Designing a nanobody against an Ole e 1 family pollen allergen

The target is a pollen allergen of the Ole e 1 family, from the daisy family, Asteraceae; the chain used here may be one domain of it. The binder is a nanobody, a single antibody domain that meets its target mainly through three loops, CDR1, CDR2 and CDR3.

The site poses a mixed chemical problem. Much of it is nonpolar, with Phe58, Pro59, Pro151 and Ile170 offering surface that water would rather not touch. Close by sit a positive charge, Lys48, and stretches of exposed backbone that can take part in hydrogen bonds. A binder has to cover the greasy parts without leaving the polar parts unsatisfied.

Structures and outcomes alike are computed, not measured: each change in binding is a structure prediction model's own judgement of that variant's interface. Whether any of these designs really binds is unknown.

Residues are numbered sequentially along each chain, so the nanobody numbers don't follow an antibody scheme.

Target sequence: MANYAAFMTLSLFTIILMSIADPVASRGNNAGSAGSSSSGEAFVVQGKVYCDPCRIQFPTKISYPIPNAKVVLVCRAREQSGESYNVEGTSDASGMYSITATGDHEEEICDVHVTESPDSKCPEVMDDERSARVSLTDKNGVRGNIRPANPIGFMVKEVDPRCKEILAEIGIIGL

Starting nanobody: QVQLVESGGGLVQPGRSLRLSCAASGYILGTEQVAWYRQAPGKQRELVASIFTPSRIIYADSVKGRFTISRDNGKNTVYLQMNSLKPEDTAVYYCNVILDDYWGQGTQVTVSS

Co-folded model of the target and the binder:
Amino acid sequence: MANYAAFMTLSLFTIILMSIADPVASRGNNAGSAGSSSSGEAFVVQGKVYCDPCRIQFPTKISYPIPNAKVVLVCRAREQSGESYNVEGTSDASGMYSITATGDHEEEICDVHVTESPDSKCPEVMDDERSARVSLTDKNGVRGNIRPANPIGFMVKEVDPRCKEILAEIGIIGL
Amino acid sequence: QVQLVESGGGLVQPGRSLRLSCAASGYILGTEQVAWYRQAPGKQRELVASIFTPSRIIYADSVKGRFTISRDNGKNTVYLQMNSLKPEDTAVYYCNVILDDYWGQGTQVTVSS
């Protein structure tokens, strides 16, 4: 059975593929709703911050949400370096954050990052910088203004002793 | 308010197929890790499959090659396609959101001749 670590690059590619969704809705019924298309440039990015006691960057049954974690949504233009659009958020008691992003970011790459762990027992930032990529446009075929992002967060320094059995049960060996 | 509803279970003959659905209401599954578990009478609940992303999917050895987990975020639903069913697949199947520990009520799958 292959290691989960061998697949982390594939998850980035999958997210990127979803982000290039066809702008099929270009002819949508804008005439029938006076504010919907223009007001649809406000998006709510939602996701979870968690601790990975198994250091596989993948939730397991012993993973847990981390409250009070600082997160940052960063959008940058693909074609030019320069200023970025940054919006900060904080995870709540359930580890959930919600970041409101304004404007159309169709031509930008947007990612959510964590910075510093508020949990001293789970201090190490996960190393997959592109794991929480989102598409912030109403021209990608996704209806509504909610944009869920992949869970992100932190790892413990020393793998929890329970992980050996947990990972064996799900077919992951070699951690 | 948060509900996970499994459906698609039933009685089938060995070798046939079923597709289970886990639909969420009051909660956006989005990119959350969602798992299917099953519990046969007198046995412990066991992982069947889980999906984090399309490229990060786990299957139990006993179902690998026969079952497929997938996600349709447009319908806020996760599916379990179960092919080549065997009597030992008989169980109640549960949908679970790992990080928030939400569970559905389960759907019965019975495979018998």
């Amino acid at each position: 059975m292959a290691n989960y670590a061998a697949f982390m690059t594939l998850s980035l590619f999958t997210i990127i593929l979803m982000s290039i969704a066809d702008p099929v809705a270009s002819r949508g019924n804008n005439a029938g709703s006076a504010g919907s298309s223009s007001s649809g440039e406000a998006f709510v990015v939602q996701g979870k911050v968690y601790c990975d006691p198994c250091r596989i960057q993948f939730p397991t049954k012993i993973s847990y949400p981390i409250p009070n974690a600082k997160v940052v949504l960063v959008c940058r233009a693909r074609e030019q370096s320069g200023e970025s659009y940054n919006v900060e958020g904080t995870s709540d008691a359930s580890g959930m954050y919600s970041i409101t992003a304004t404007g159309d970011h169709e031509e930008e790459i947007c990612d959510v990052h964590v910075t510093e762990s508020p949990d001293s027992k789970c201090p190490e930032v996960m190393d997959d910088e592109r794991s929480a990529r989102v598409s912030l446009t109403d021209k990608n075929g996704v209806r509504g203004n909610i944009r869920p992002a992949n869970p992100i967060g932190f790892m413990v320094k020393e793998v929890d002793p329970r992980c050996k059995e947990i990972l064996a049960e799900i077919g992951i060996i070699g951690l | 308010q948060v509900q996970l509803v499994e459906s698609g279970g039933g009685l089938v003959q060995p070798g046939r197929s079923l597709r289970l659905s886990c639909a969420a209401s009051g909660y956006i599954l989005g990119t959350e890790q969602v798992a299917w578990y099953r519990q046969a009478p007198g046995k412990q609940r066991e992982l069947v499959a889980s999906i984090f992303t399309p490229s990060r999917i786990i299957y139990a050895d006993s179902v690998k090659g026969r079952f497929t987990i997938s996600r349709d975020n447009g319908k806020n639903t996760v599916y379990l396609q179960m092919n080549s069913l065997k009597p030992e697949d008989t169980a109640v199947y549960y949908c679970n959101v790992i990080l928030d520990d939400y569970w559905g009520q389960g759907t019965q799958v019975t495979v018998s001749s």

In the starting pose, the binder's Phe52 and Arg56 (CDR2), Gln33 (CDR1) and Leu99 (CDR3) all meet the Phe58 to Pro59 region or its neighbors, while the binder's Asp100 forms a salt bridge with the target's Lys48. Each round below tests its swaps on the baseline, meaning the best design so far.

1. Thinking about arginine 56 to tyrosine, in CDR2. Is it worth it? Result: probably not; binding is predicted to fall, and the baseline stays. Arg56 lies against the target's Met8 and Phe58, hydrogen-bonds to the backbone of Gln57 and pairs its charge with Asp128. The model can't place the new tyrosine reliably, so its contacts can't be read. A likely reason for the drop is that tyrosine has no positive charge to offer Asp128 in this pose.

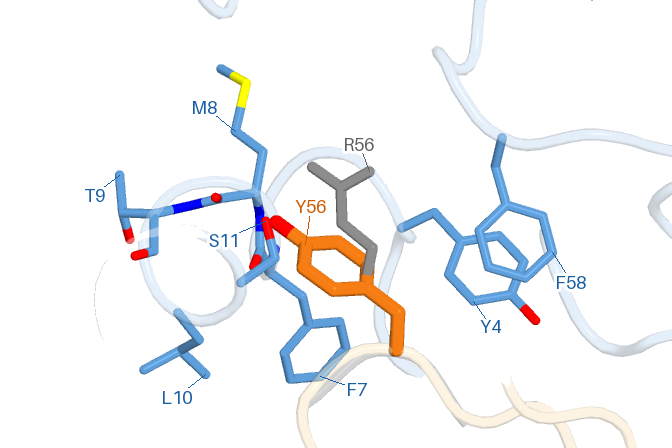
Arginine 56 to tyrosine, with the old side chain in gray, the new one in orange and target residues including Met8, Leu10 and Phe58 in blue; the variant is laid onto the earlier design's pose. Throughout, dashed lines are the polar contacts of just the one model drawn; the text goes by what most predictions agree on, which may be fewer bonds.

2. Does phenylalanine 52 to glutamine, also in CDR2, improve the binder's affinity for the target? Result: no, the predicted affinity drops, and the baseline is unchanged. Phe52 covers a nonpolar patch made by the target's Phe58, Pro59 and Pro151, and also touches Asn150. Where glutamine would settle is uncertain. The loss probably reflects a polar, non-aromatic side chain taking over a spot that suits a greasy ring.

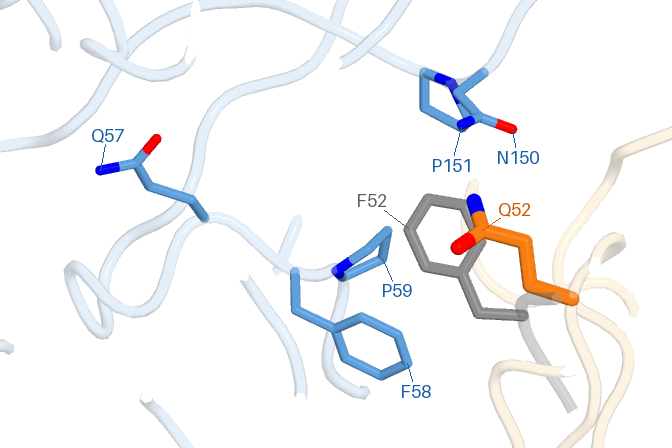
Phenylalanine 52 to glutamine, with the target's Phe58, Pro59, Asn150 and Pro151 among the residues drawn.

3. How is binding affected by two swaps together, glutamate 32 to aspartate in CDR1 and isoleucine 58 to phenylalanine in CDR2? Result: it isn't, really; predicted binding is about the same, so the pair isn't carried forward. Residue 32 has only marginal contact with the target before and after. At 58, isoleucine touches the target's Phe58 and Ile170, while phenylalanine keeps Phe58 and trades Ile170 for Ile172. The pose shifts, and the binder's Gln33 loses its contact with Phe58. One nonpolar side chain replacing another at 58 plausibly leaves little to gain.

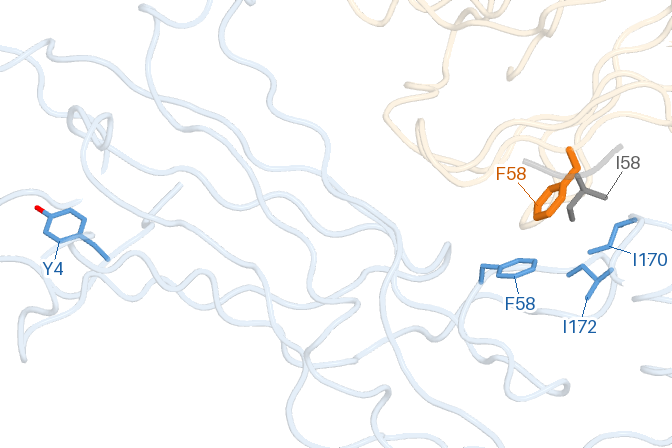
Isoleucine 58 to phenylalanine, with the target's Phe58, Ile170 and Ile172 among the residues drawn.

4. Does the binder attach better after four swaps: tyrosine 27 to tryptophan and glutamate 32 to glycine in CDR1, with serine 55 to threonine and arginine 56 to tyrosine in CDR2? Result: no, it is predicted to attach less well, and the baseline holds. Before the change, Tyr27 and Glu32 only graze the target's Lys48. Ser55 hydrogen-bonds to the backbone of Leu10 and Ser11, and Arg56 has its salt bridge with Asp128. None of the four new side chains gets a trustworthy position. Losing the charge at 56 may contribute again, but this round can't separate it from the other three.

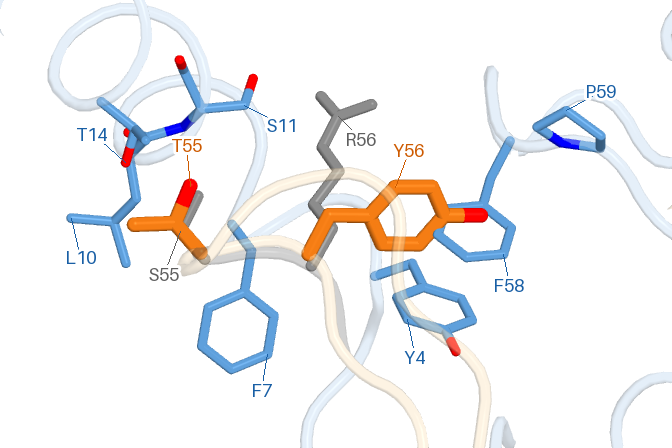
Arginine 56 to tyrosine and serine 55 to threonine, laid onto the earlier design's pose, with the target's Leu10, Ser11 and Phe58 among the residues drawn.

5. Is binding lost with threonine 31 to leucine and glutamine 33 to leucine in CDR1, threonine 53 to aspartate in CDR2, and leucine 99 to phenylalanine in CDR3? Result: yes, predicted binding declines, and the baseline stays put. Thr31 touches the target's Ala149 and hydrogen-bonds to its backbone. Gln33 does much the same at Pro59 and also meets Phe58. Leu99 reaches Tyr50, Pro59, Ser63 and Pro151, while Thr53 makes only slight contact with Asn150. The new side chains can't be placed with confidence. Leucine can't replace the side-chain hydrogen bonds at 31 and 33, which may matter, but no single swap can be blamed.

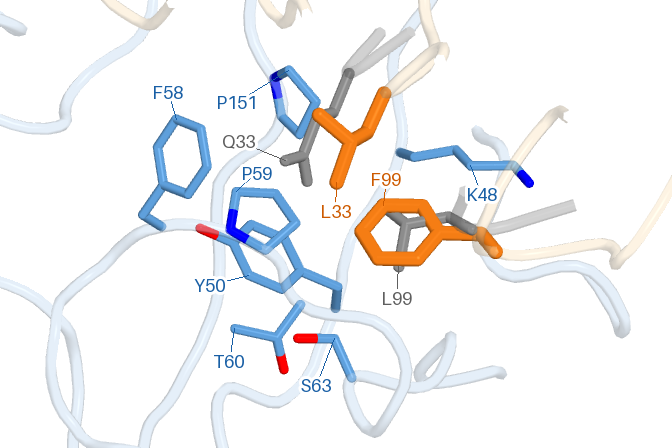
Leucine 99 to phenylalanine and glutamine 33 to leucine, with the target's Tyr50, Phe58, Pro59 and Pro151 among the residues drawn.

6. Would glutamine 33 to alanine, in CDR1, be worth making? Result: probably, yes. A gain in binding is predicted, and this variant becomes the baseline. Gln33 touches the target's Phe58 and Pro59 and hydrogen-bonds to the backbone of Pro59. Alanine keeps only the contact with Pro59, and the pose shifts. On contacts alone this looks like a loss, so the gain isn't explained by them. One possibility is that a small side chain lets the binder settle more comfortably here.

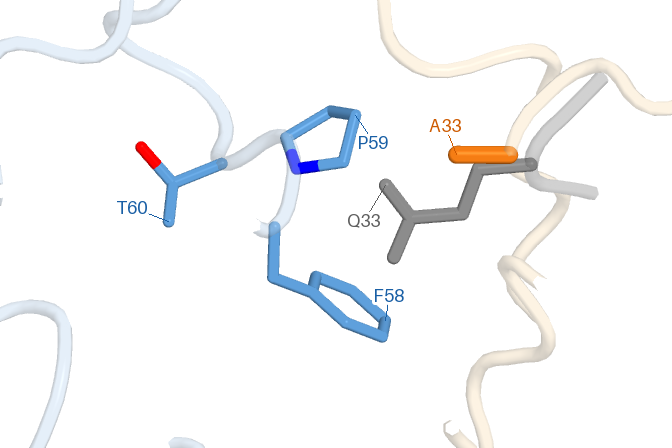
Glutamine 33 to alanine, with the target's Phe58, Pro59 and Thr60 drawn.

7. Is affinity improved by isoleucine 28 to tyrosine and threonine 31 to lysine in CDR1, tyrosine 59 to methionine in CDR2, and leucine 99 to glycine in CDR3? Result: no, the predicted affinity drops by a wide margin, and the alanine 33 design remains the baseline. Ile28 and Tyr59 have only light contact with the target, at Gln46 and Ile170. Thr31 and Leu99 have more to lose, at Ala149 and around Tyr50, Pro59, Ser63 and Pro151. The replacements have no dependable placement. Glycine has no side chain to fill leucine's place, which is a plausible part of the damage, though the four swaps came together.

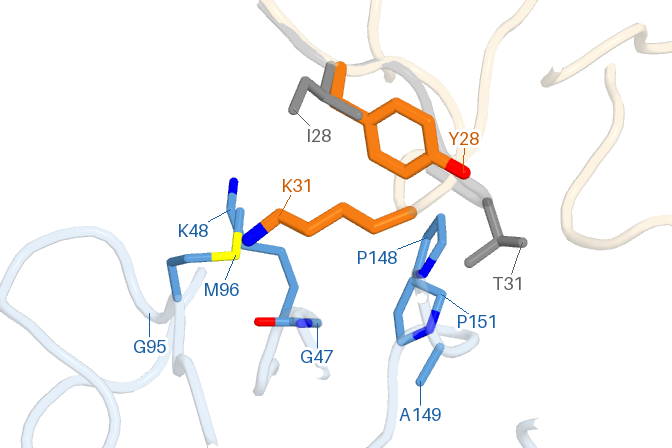
Threonine 31 to lysine and isoleucine 28 to tyrosine, laid onto the earlier design's pose, with the target's Gly47, Lys48, Pro148 and Ala149 among the residues drawn.

8. What happens to binding with glycine 30 to valine in CDR1, plus phenylalanine 52 to tyrosine, arginine 56 to tyrosine and tyrosine 59 to arginine in CDR2? Result: it is affected positively. Better binding is predicted, and all four swaps join the baseline. Tyr52 keeps the target's Phe58 and adds Ile170, giving up Pro59 and Pro151. At 56, the salt bridge with Asp128 goes; Tyr56 instead touches Phe58 and Ile172 and hydrogen-bonds to the backbone of Ile170. Residues 30 and 59 have no lasting contact. The pose shifts, and the binder's Leu99 gains Lys48 and Tyr64. Two tyrosines can offer both ring surface and polarity, which may suit this mixed patch, but the credit can't be divided.

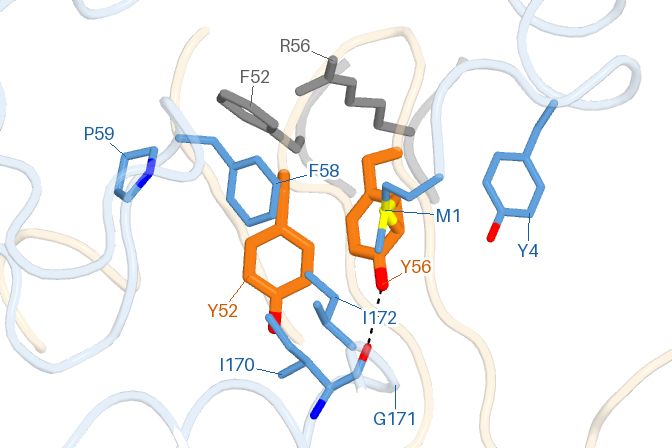
Arginine 56 to tyrosine and phenylalanine 52 to tyrosine, with the old binder laid onto the new pose and the target's Phe58, Pro59, Ile170 and Ile172 among the residues drawn.

9. Does the binder hold on better after alanine 33 to isoleucine in CDR1 and tyrosine 56 to serine in CDR2? Result: no, it is predicted to attach far less well, and the baseline is kept. Ala33 touches the target's Pro59, and Tyr56 has Phe58, Ile172 and the hydrogen bond to Ile170's backbone. Neither new side chain is positioned convincingly. Serine is too small to cover what tyrosine covers, a likely contributor, but the swap at 33 may share the blame.

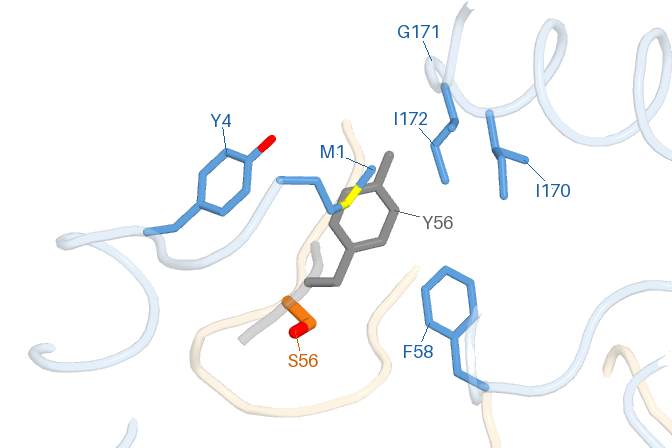
Tyrosine 56 to serine, laid onto the earlier design's pose, with the target's Phe58, Ile170 and Ile172 among the residues drawn.

10. Is binding lost with valine 34 to threonine in CDR1 and tyrosine 52 to glutamine in CDR2? Result: yes, a decline is predicted, and the baseline stands. Gln52 still meets the target's Phe58 but loses Ile170. The pose shifts, and the binder's Tyr56 loses its hydrogen bond to Ile170's backbone. New contacts appear elsewhere, including Val30 on Pro148 and Leu47 on Ile170, without rescuing the design. Losing the ring at 52 is a reasonable suspect, but residue 34, which has no steady target contact, changed too.

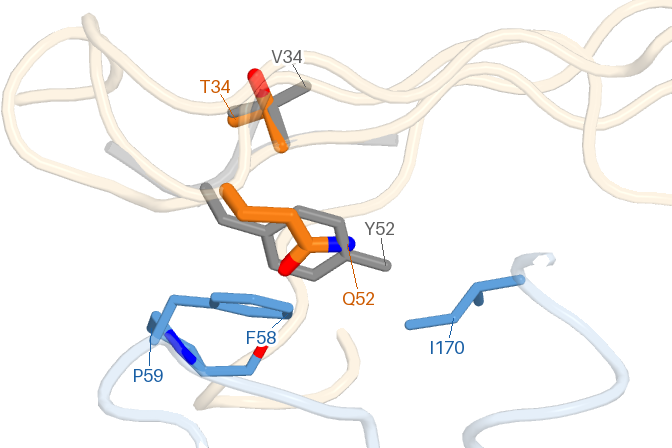
Tyrosine 52 to glutamine and valine 34 to threonine, with the old binder laid onto the new pose and the target's Phe58, Pro59 and Ile170 drawn.

11. Tyrosine 56 to asparagine in CDR2, on its own: worth trying? Result: probably not; binding is predicted to fall, and tyrosine stays in the baseline. Asparagine keeps contact with the target's Phe58 but loses both Ile172 and the hydrogen bond to Ile170's backbone, in a different pose. The likely reason is size and character: asparagine is polar but smaller, with no ring to spread over nonpolar surface.

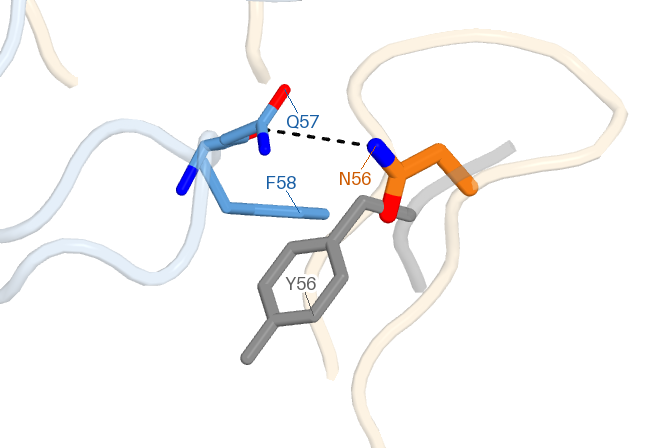
Tyrosine 56 to asparagine, with the old binder laid onto the new pose and the target's Gln57 and Phe58 drawn.

12. Can threonine 31 to leucine, in CDR1, raise the affinity when made alone? Result: no, the predicted affinity drops sharply, and the baseline keeps its threonine. Thr31 now touches the target's Pro148 and Ala149. Leucine's position is unclear, so no replacement contacts can be claimed. Leucine is bulkier and lacks threonine's polar group, and either difference could hurt here.

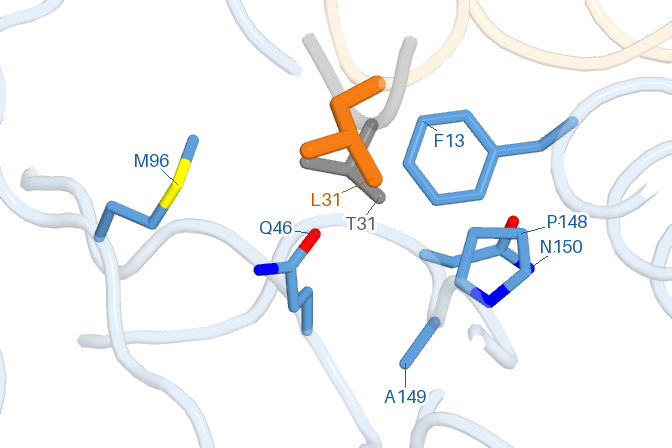
Threonine 31 to leucine, with the target's Met96, Pro148, Ala149 and Asn150 among the residues drawn.

13. How does valine 34 to threonine, in CDR1, affect binding by itself? Result: negatively, and by a large margin in the prediction; the baseline is unchanged. Neither side chain has steady contact with the target, so the effect is probably indirect. The pose shifts: the binder's Tyr27 loses a hydrogen bond to Lys48, Thr31 loses Ala149 and Thr53 loses Phe58, while Leu47, Ile58 and Ile98 gain contacts. Those exchanges don't explain so large a drop, nor why the same swap did less harm alongside glutamine 52.

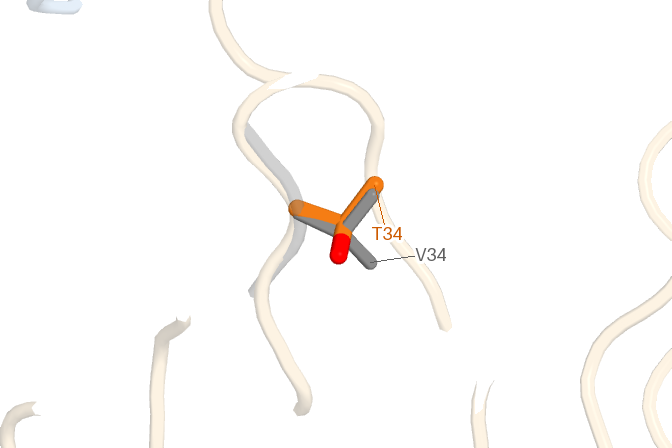
Valine 34 to threonine, with the old binder laid onto the new pose; no target residue is close enough to be drawn.

14. Is the binder better attached after valine 30 to glycine and threonine 31 to serine in CDR1, tyrosine 52 to phenylalanine in CDR2, and leucine 99 to phenylalanine in CDR3? Result: no, it is predicted to attach far less well, and the baseline stays. Val30 has no lasting contact, but the others do: Thr31 at the target's Pro148 and Ala149, Tyr52 at Phe58 and Ile170, and Leu99 across Lys48, Tyr50, Ser63, Tyr64 and Pro65. No new side chain is placed reliably. Phenylalanine at 99 is larger than leucine and may fit poorly, but the round doesn't isolate it.

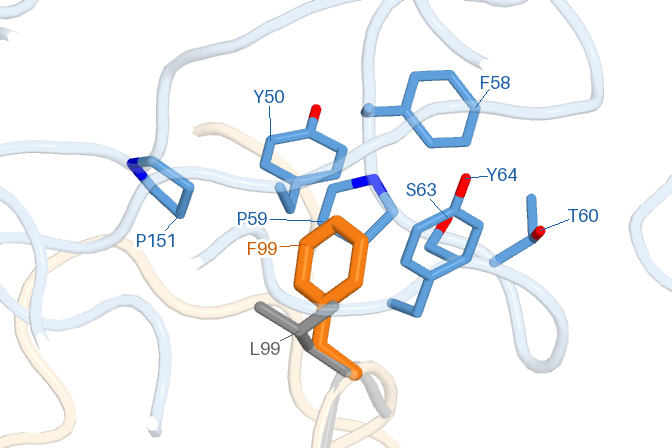
Leucine 99 to phenylalanine, laid onto the earlier design's pose, with the target's Tyr50, Pro59, Ser63 and Tyr64 among the residues drawn.

15. Is binding lost with tyrosine 27 to valine in CDR1 and isoleucine 98 to threonine in CDR3? Result: no, it's gained, and by a large margin in the prediction; both swaps enter the baseline. Val27 gives up Tyr27's hydrogen bond to the target's Lys48 and makes no steady contact. Thr98 keeps Thr60 and adds Pro59. The pose is different, so the gain probably comes from the rearranged interface as a whole more than from either new side chain. The two swaps aren't separated.

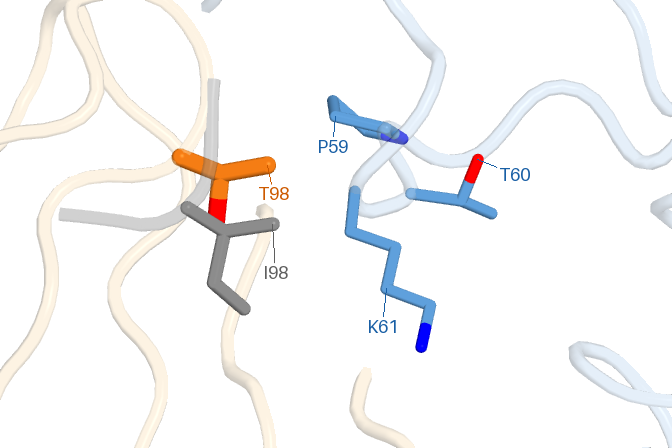
Isoleucine 98 to threonine, with the target's Pro59, Thr60 and Lys61 drawn.

That last variant is the overall best, predicted to bind far better than the start. It carries seven changes: valine 27, valine 30, alanine 33, tyrosine 52, tyrosine 56, arginine 59 and threonine 98.

Final nanobody: QVQLVESGGGLVQPGRSLRLSCAASGVILVTEAVAWYRQAPGKQRELVASIYTPSYIIRADSVKGRFTISRDNGKNTVYLQMNSLKPEDTAVYYCNVTLDDYWGQGTQVTVSS

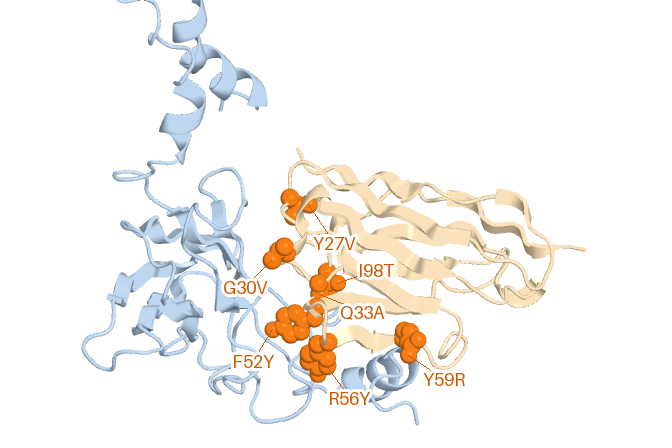
The whole final complex, with the target in pale blue, the binder in pale orange and the side chains that differ from the start as orange spheres.

What does this target want from a binder? The predictions favor an aromatic side chain at binder position 52. Glutamine loses there alone and again in a pair, and the final Tyr52 spans the target's Tyr50, Phe58, Pro59 and Pro151, with hydrogen bonds to Tyr50 and to Pro151's backbone. Position 56 depends on the pose: arginine beats tyrosine at the start, but once the interface has shifted, tyrosine is favored over asparagine, and probably over serine.

In CDR1, keep threonine at 31, since leucine alone is predicted to be very costly, and valine at 34, even though it makes no steady contact. Position 33 favors small alanine over glutamine; leucine and isoleucine there appear only in losing groups. Valine at 30 arrives with a winning group and finally rests against Pro148, Ala149 and Asn150, but its own share is unknown.

In CDR3, leucine at 99 looks worth keeping: every group that replaces it loses, though it is never tested alone. Asp100 keeps its salt bridge with Lys48 from start to finish and is never varied, so its value is only presumed. At 58, a nonpolar side chain meets Phe58 and Ile170, and phenylalanine, tried alongside a change at 32, brings no gain over isoleucine.

The things to avoid are polar, non-aromatic side chains over the Phe58 patch, bulk at position 31, and judging a swap by its contacts alone. The gains at 33 and at 27 with 98 each came with the loss of a hydrogen bond, and with a shift in how the whole binder sits.